# Design review of a minibinder against Glomeromycetes 12257_t:CDS:1

The starting design was a 73-residue helical minibinder that laid three helices against its target, 12257_t:CDS:1 from Glomeromycetes. All structures and binding outcomes described here were predicted by computation, and none was measured.

Target sequence, possibly one domain of the protein: MPDIDLNFIIRGDGVDGIFTLSVDNGKSVEFLKNEIRTNQRNLNKFDLYKNFSQSNNALVSTLRNPVTPDERQGRLMVPQEKISEYFTVLDIHALRENPPYLPEDGEIGPINVIIYPSAE

Starting binder sequence: MRRYSEEELLRIVERLQKRYPALWRIYRRIRNFLQRLLQRRISRRVRRIIEGMHEMLDRIFEPILIFLAEAEA

A model of the two together, with the target as the first chain:
């Protein structure tokens, strides 16, 4: 299966902190977490949540100042599950309509996955 | 239980989007509406309900696509 490109944000970062990883969605969420650790050397313990919203600015603002203080928005991505349990064919087709961040376009594609670092 | 690879399903989606544009437009309008609601500052409870509706939409729409693809074969 060809790789899919996913946009990530760590809670607390601004839109300039969005990053993209190409992933094989037949791999586990645990495999994805290991790829993230390679890319983001300061992350040790964290959870991944599938994001459903389209507006990156609204998401960044809400993550920084949530309506419910301890809210984690989105769907928890369970490490033992395959990525494809969270990003199905319909999600992949939607990604093709809203591609990952591409600097030459000047637009930032939607954030697909939220990273919630665990305390300390 | 899946009889189609992801690549086959993507080709089916692309074909059916062209063949049934009104159906795809309805799906896209509902999906976009739910995503716009999630952009608003809403409570945790309301957010989880809307996220659940989004997941339910895809659970309903995917079998419809597979049925249409099989009916064409």

Helix 1 of the binder ran along target V89, I92 and H93. Helix 2 stretched from target L90 and D91 to the target loop at F52 to S55, and the binder loop after it reached target N65 and V67. Helix 3 returned past target E71, R75 and F52 to L90. Each mutant was compared with its parent sequence, the best design up to that point.

## 1. V to I at position 46

Binder V46, in helix 3, had no lasting contact with the target. Predicted binding was weaker with isoleucine. The mutant could not be placed reliably on the target, so its contacts offered no explanation.

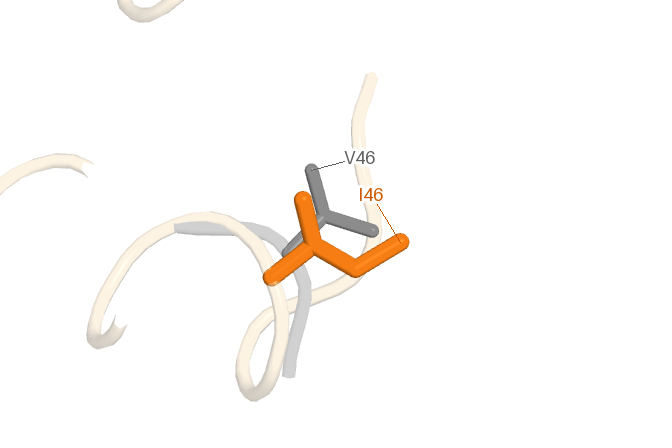
V to I at position 46, overlaid on the parent's pose, with the old side chain gray, the new one orange and no target residue (blue in other close-ups) near enough to draw. The close-ups each come from a single predicted structure, whose polar contacts are dashed; the text goes by what most predictions agree on, which may be fewer bonds.

## 2. I to L at position 42, D to N at position 58, F to M at position 61

Binder I42, in the loop, grazed target V67. In helix 3, D58 and F61 both rested on target L90, with D58 also near the negative charge of target D91. Together the mutations were expected to enhance affinity, and the mutant became the parent sequence.

Binder N58 and M61 stayed against target L90, N58 hydrogen-bonded to target D91, and L42 brushed target E71. Replacing repulsion between two acids with a hydrogen bond was a plausible source of the gain, although no mutation was tested alone.

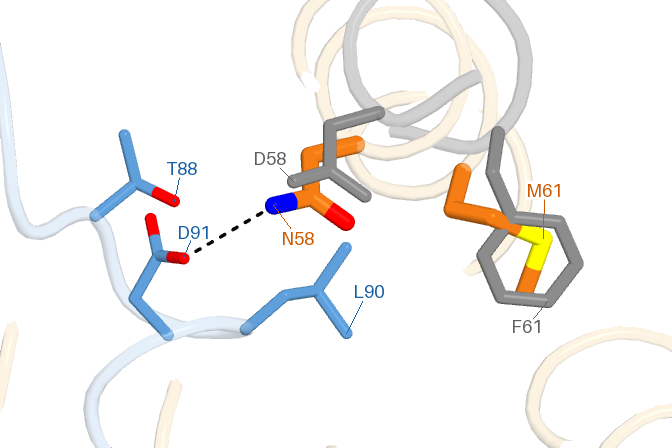
D to N at position 58 and F to M at position 61, beside target T88, L90 and D91.

## 3. Q to K at position 17

Binder Q17, in helix 1, hydrogen-bonded to target H93 and E97. Lysine was expected to reduce affinity. It only skimmed target H93, and the salt bridge from binder E14 to target R96 disappeared. Lysine cannot accept hydrogen bonds as an amide can, and its long, charged side chain probably fitted this site poorly.

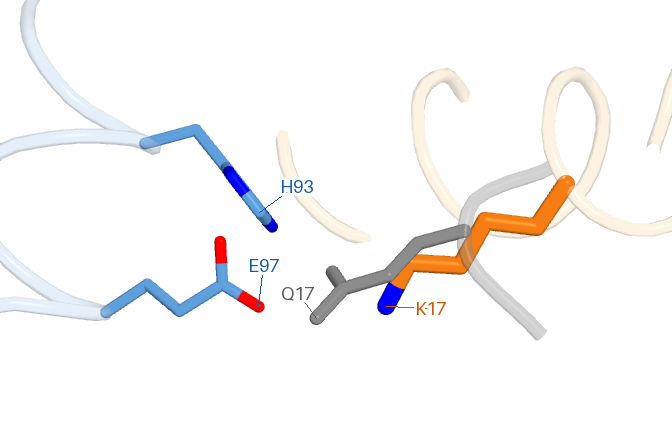
Q to K at position 17, with target H93 and E97.

## 4. L to M at position 10

Binder L10, in helix 1, nestled against target V89, I92 and H93. With methionine, predicted binding was weaker. No dependable bound arrangement emerged, leaving only the conjecture that branched leucine filled this patch better than a more flexible chain.

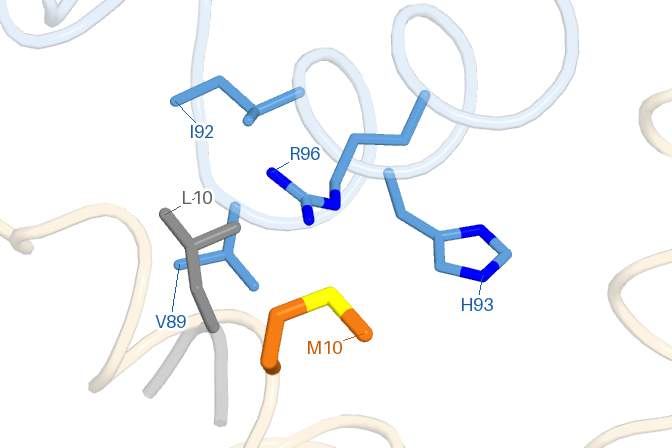
L to M at position 10, with target V89, I92, H93 and R96.

## 5. Q to S at position 39

Binder Q39, late in helix 2, lay against target Q54 and hydrogen-bonded to its backbone and to target N56. Predicted binding was stronger with serine, which was carried forward.

Binder S39 bonded to the backbone of both target Q54 and S55, suggesting that a short polar side chain matched this loop better. Elsewhere, binder N32 met target Y101, while binder E14 lost its salt bridge to target R96.

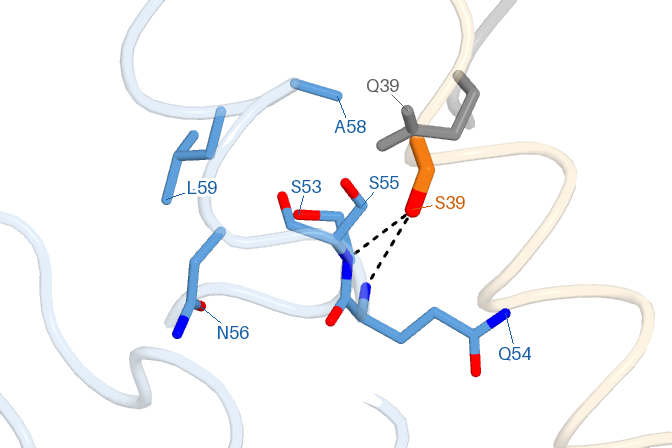
Q to S at position 39, with target S53, Q54, S55 and N56.

## 6. R to Y at position 47

Binder R47, in helix 3, formed a salt bridge with target E71 and leaned on target Q73. Tyrosine was expected to reduce affinity sharply.

The new residue kept the contact with target Q73 and bonded to the backbone of target G74, but could not replace the charge pair. That loss may have been compounded in helix 2, where binder Y27, N32 and L38 each gave up a contact.

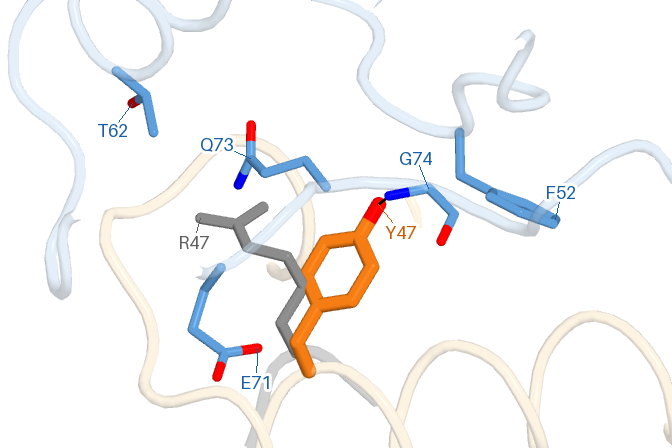
R to Y at position 47, with target E71, Q73 and G74.

## 7. L to I at position 10, Q to L at position 35, R to Q at position 47

Binder L10 sat against target V89, binder Q35 in helix 2 lightly touched target F52 to Q54, and binder R47 engaged target E71 and Q73. Predicted binding was weaker for this combination.

Binder L35 settled onto target F52 and Q54, but I10 scarcely reached target V89 and Q47 had no steady partner. These losses may have outweighed both the added packing and new bonds from binder R44 and R48 to the target backbone.

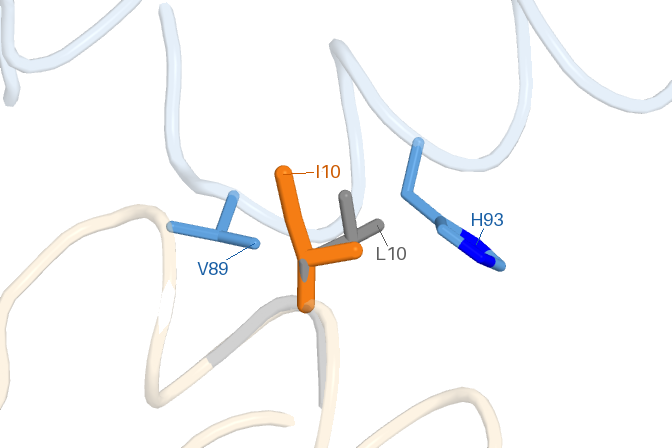
L to I at position 10, with the parent overlaid on the mutant's pose near target V89 and H93.

## 8. E to G at position 55

Binder E55, in helix 3, lay against target F52 and R75 and formed a salt bridge with the latter. Predicted binding was far weaker with glycine.

The position lost its hold on the target, and binder N32, L38 and R41 also shed contacts. Removing both charge and packing was the likely cause, and glycine may have loosened the helix too.

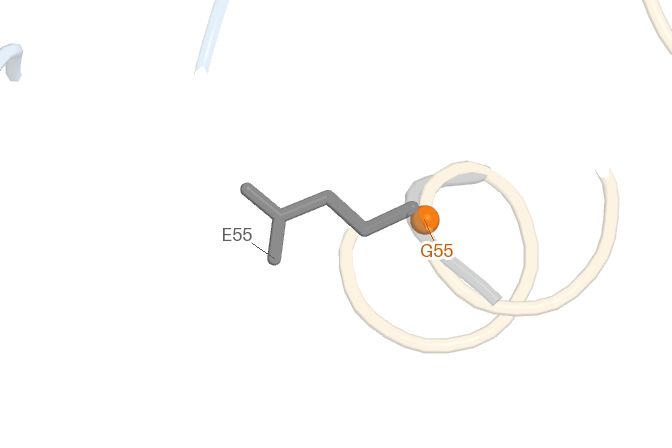
E to G at position 55, with the parent overlaid on the mutant's pose and no target residue near enough to draw.

## 9. L to W at position 42, R to F at position 47

Binder L42 made glancing contact with target V67 and E71, while binder R47 paired with target E71 and touched target Q73. The two mutations were expected to reduce affinity.

Despite its size, binder W42 only grazed target V67. Binder F47 retained target Q73 without the salt bridge, a possible cost even though binder R44 now paired with target E71. The two effects could not be separated.

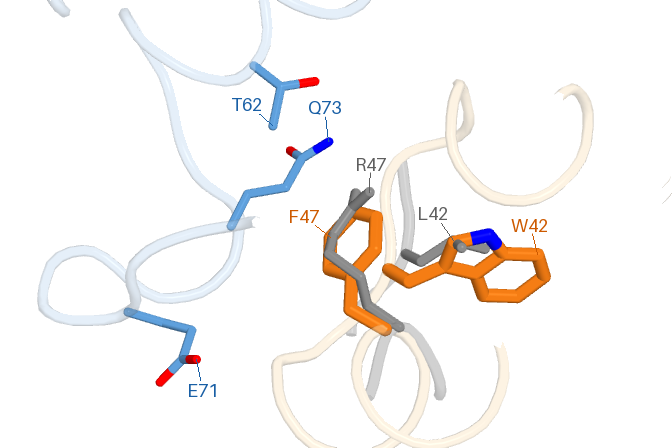
R to F at position 47 and L to W at position 42, with target T62, E71 and Q73.

## 10. R to Q at position 28, E to M at position 55

Binder R28, in helix 2, formed a salt bridge with target E97. Binder E55 formed another with target R75 and also touched target F52. The mutant's predicted binding was weaker.

Binder Q28 just reached target A94, whereas M55 spread across target K50, F52, R75 and Y86. The binder shifted, and its E6, L10 and V13 lost contacts. Broader packing apparently did not repay the missing salt bridges and the looser hold of helix 1.

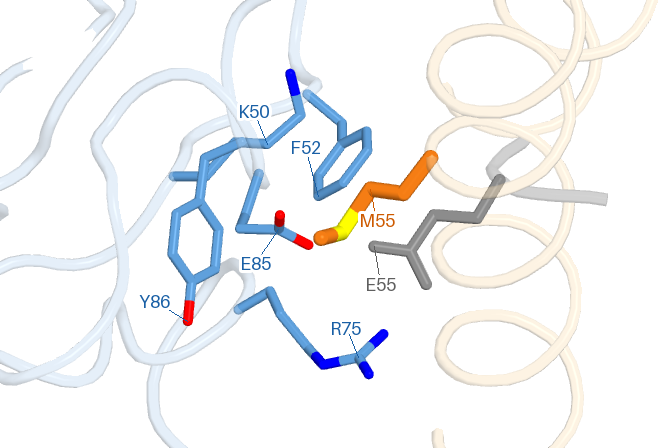
E to M at position 55, with target K50, F52, R75 and Y86.

## 11. Q to E at position 17, S to D at position 39

Binder Q17 hydrogen-bonded to target H93, and binder S39 to the backbone of target Q54 and S55. The pair of acids was expected to enhance affinity, and both entered the parent sequence.

Binder D39 preserved the backbone bonds and added packing against the same residues. Binder E17 kept its bond despite the nearby negative charge of target E97, and binder E14 regained target R96. A closer fit to the loop may have helped, but neither mutation was isolated.

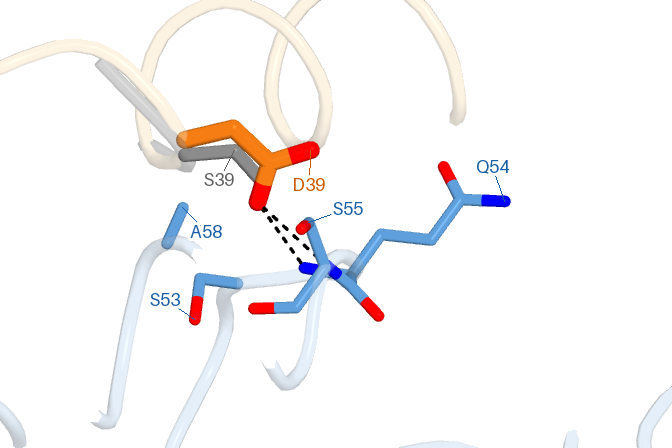
S to D at position 39, with target S53, Q54, S55 and A58.

## 12. V to T at position 13, R to I at position 41

Binder V13, in helix 1, contacted target V89 and H93. Binder R41, in the loop, bonded to the backbone of target N65 and lay along target V67. Predicted binding was weaker after these mutations.

Binder T13 kept only target H93, and I41 made no lasting contact. Either the added polarity in a hydrophobic patch or the loss of arginine's reach and hydrogen bond could have been responsible.

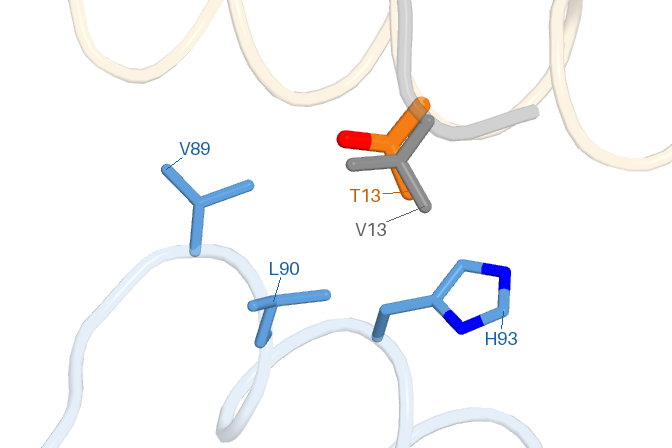
V to T at position 13, with target V89, L90 and H93.

## 13. E to F at position 17

Binder E17 hydrogen-bonded to target H93 and sat near the like charge of target E97. With phenylalanine, predicted binding was stronger, and this mutant became the parent sequence.

The ring covered target L90 and H93, and binder L10, V13 and W24 gained contacts with target P2, L90 and A94, respectively. Burying nonpolar surface and removing the repulsion probably outweighed the losses, which included the salt bridge from binder R28 to target E97.

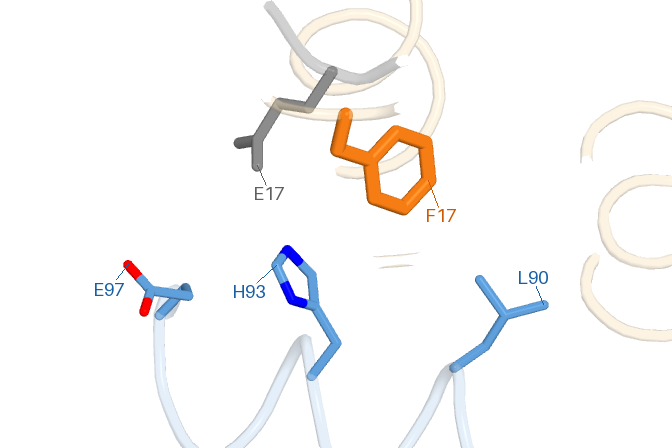
E to F at position 17, with target L90, H93 and E97.

## 14. R to H at position 31

Binder R31, in helix 2, formed a salt bridge with target D91 and rested on target A94. Histidine was expected to reduce affinity.

It still touched target A94 and added a hydrogen bond to target N98, but the salt bridge was gone. A shorter, mostly neutral side chain seemed a poor substitute for arginine opposite this acid.

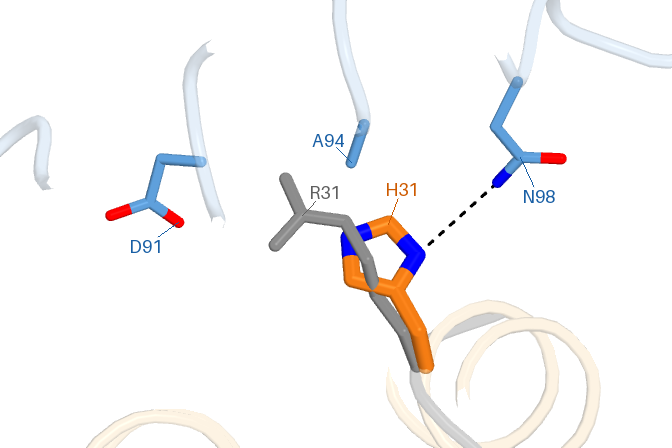
R to H at position 31, with target D91, A94 and N98.

## 15. D to T at position 39, R to L at position 41, R to A at position 48

Binder D39 bonded to the backbone of target Q54 and S55, R41 held target N65 and V67, and R48 in helix 3 brushed target G74. Predicted binding was much weaker for this mutant.

Binder T39 lay against target S53 to S55 without the hydrogen bonds, while L41 and A48 had no steady partners. Binder E51 also lost its bond to the backbone of target G74. Releasing several backbone anchors at once likely explained the size of the drop.

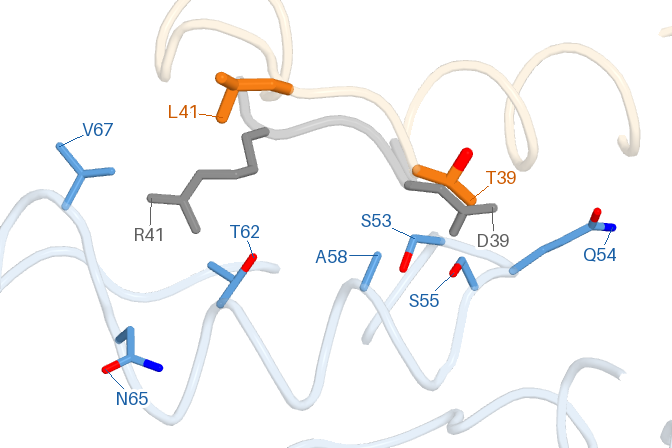
D to T at position 39 and R to L at position 41, with target Q54, S55, N65 and V67.

## 16. Y to A at position 27

Binder Y27, in helix 2, pressed against target L90. Alanine was expected to reduce affinity.

It fell short of the target, and binder V13 and F17 also lost target L90. The tyrosine ring appeared to support the whole cluster, and renewed polar contacts from binder W24 and R28 to target E97 did not compensate.

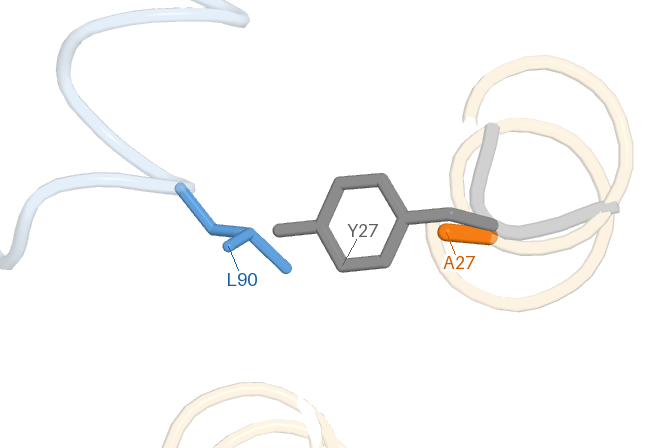
Y to A at position 27, with target L90.

## 17. F to Y at position 17

Binder F17 lay over target L90 and H93. Predicted binding was weaker with tyrosine.

The new ring kept only target H93. Binder V13 lost target L90, and binder W24 traded target A94 and E97 for L90. The added hydroxyl was probably hard to accommodate in this largely nonpolar cluster.

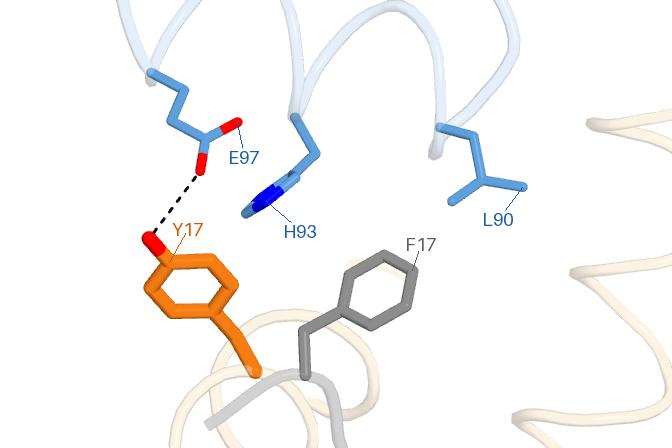
F to Y at position 17, with target L90, H93 and E97.

## 18. E to Y at position 6

Binder E6, early in helix 1, touched target M1, P2 and V89. Predicted binding was essentially unchanged with tyrosine, and the parent sequence was retained.

Binder Y6 contacted target M1, N25, S84, T88 and V89 and hydrogen-bonded to target N25, while binder L10 lost target P2. The contacts did not explain why this wider footprint brought no gain.

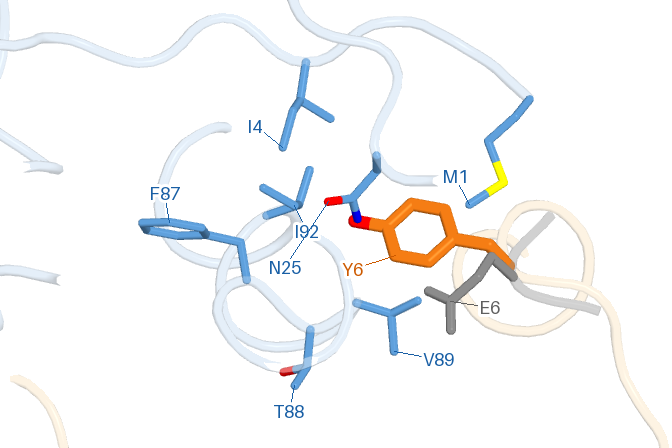
E to Y at position 6, with target M1, N25, T88 and V89.

## The final design

The best design was mutant 13, which differed from the start by carrying F17, D39, L42, N58 and M61. Its predicted binding was far stronger than the starting design's, and its interface was modelled with confidence.

Final binder sequence: MRRYSEEELLRIVERLFKRYPALWRIYRRIRNFLQRLLDRRLSRRVRRIIEGMHEMLNRIMEPILIFLAEAEA

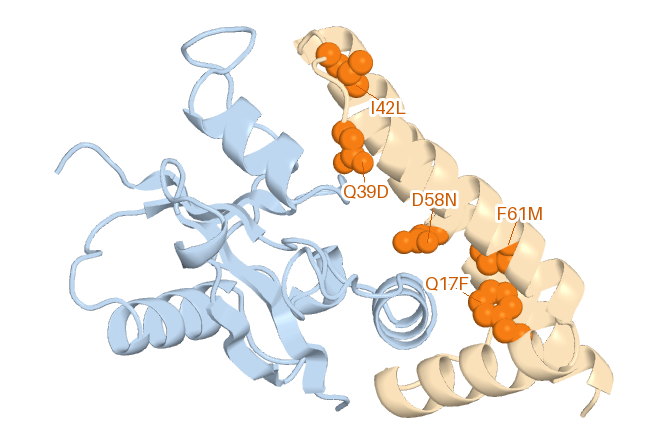
The final complex, with the target pale blue, the binder pale orange and side chains that differ from the start as orange spheres.

## What this target wants from a binder

The predictions favored a hydrophobic cluster around target V89, L90 and H93, built from binder L10, V13, F17, W24, Y27 and M61. Single mutations supported leucine over methionine at position 10, phenylalanine over glutamate or tyrosine at 17, and tyrosine over alanine at 27. Next to this cluster, target D91 was best served by binder R31 and a neutral N58, although the latter was only tested in combination.

Along the target's loops, the predictions favored polar anchors: serine or aspartate at binder position 39 for the backbone of target Q54 and S55, and glutamate at 55 for target R75. Arginine was preferred at binder position 47, near target E71 and Q73, even though its salt bridge was absent from the final model. Combined mutants also pointed to keeping binder R41 for the backbone of target N65.

The predictions disfavored lysine at binder position 17, glycine at 55, and every tested exchange of the charged residues at 31, 41, 47 and 55 for neutral ones. Extra contacts alone were a poor guide, and the favored designs packed around target L90 while keeping their polar hold on the loops.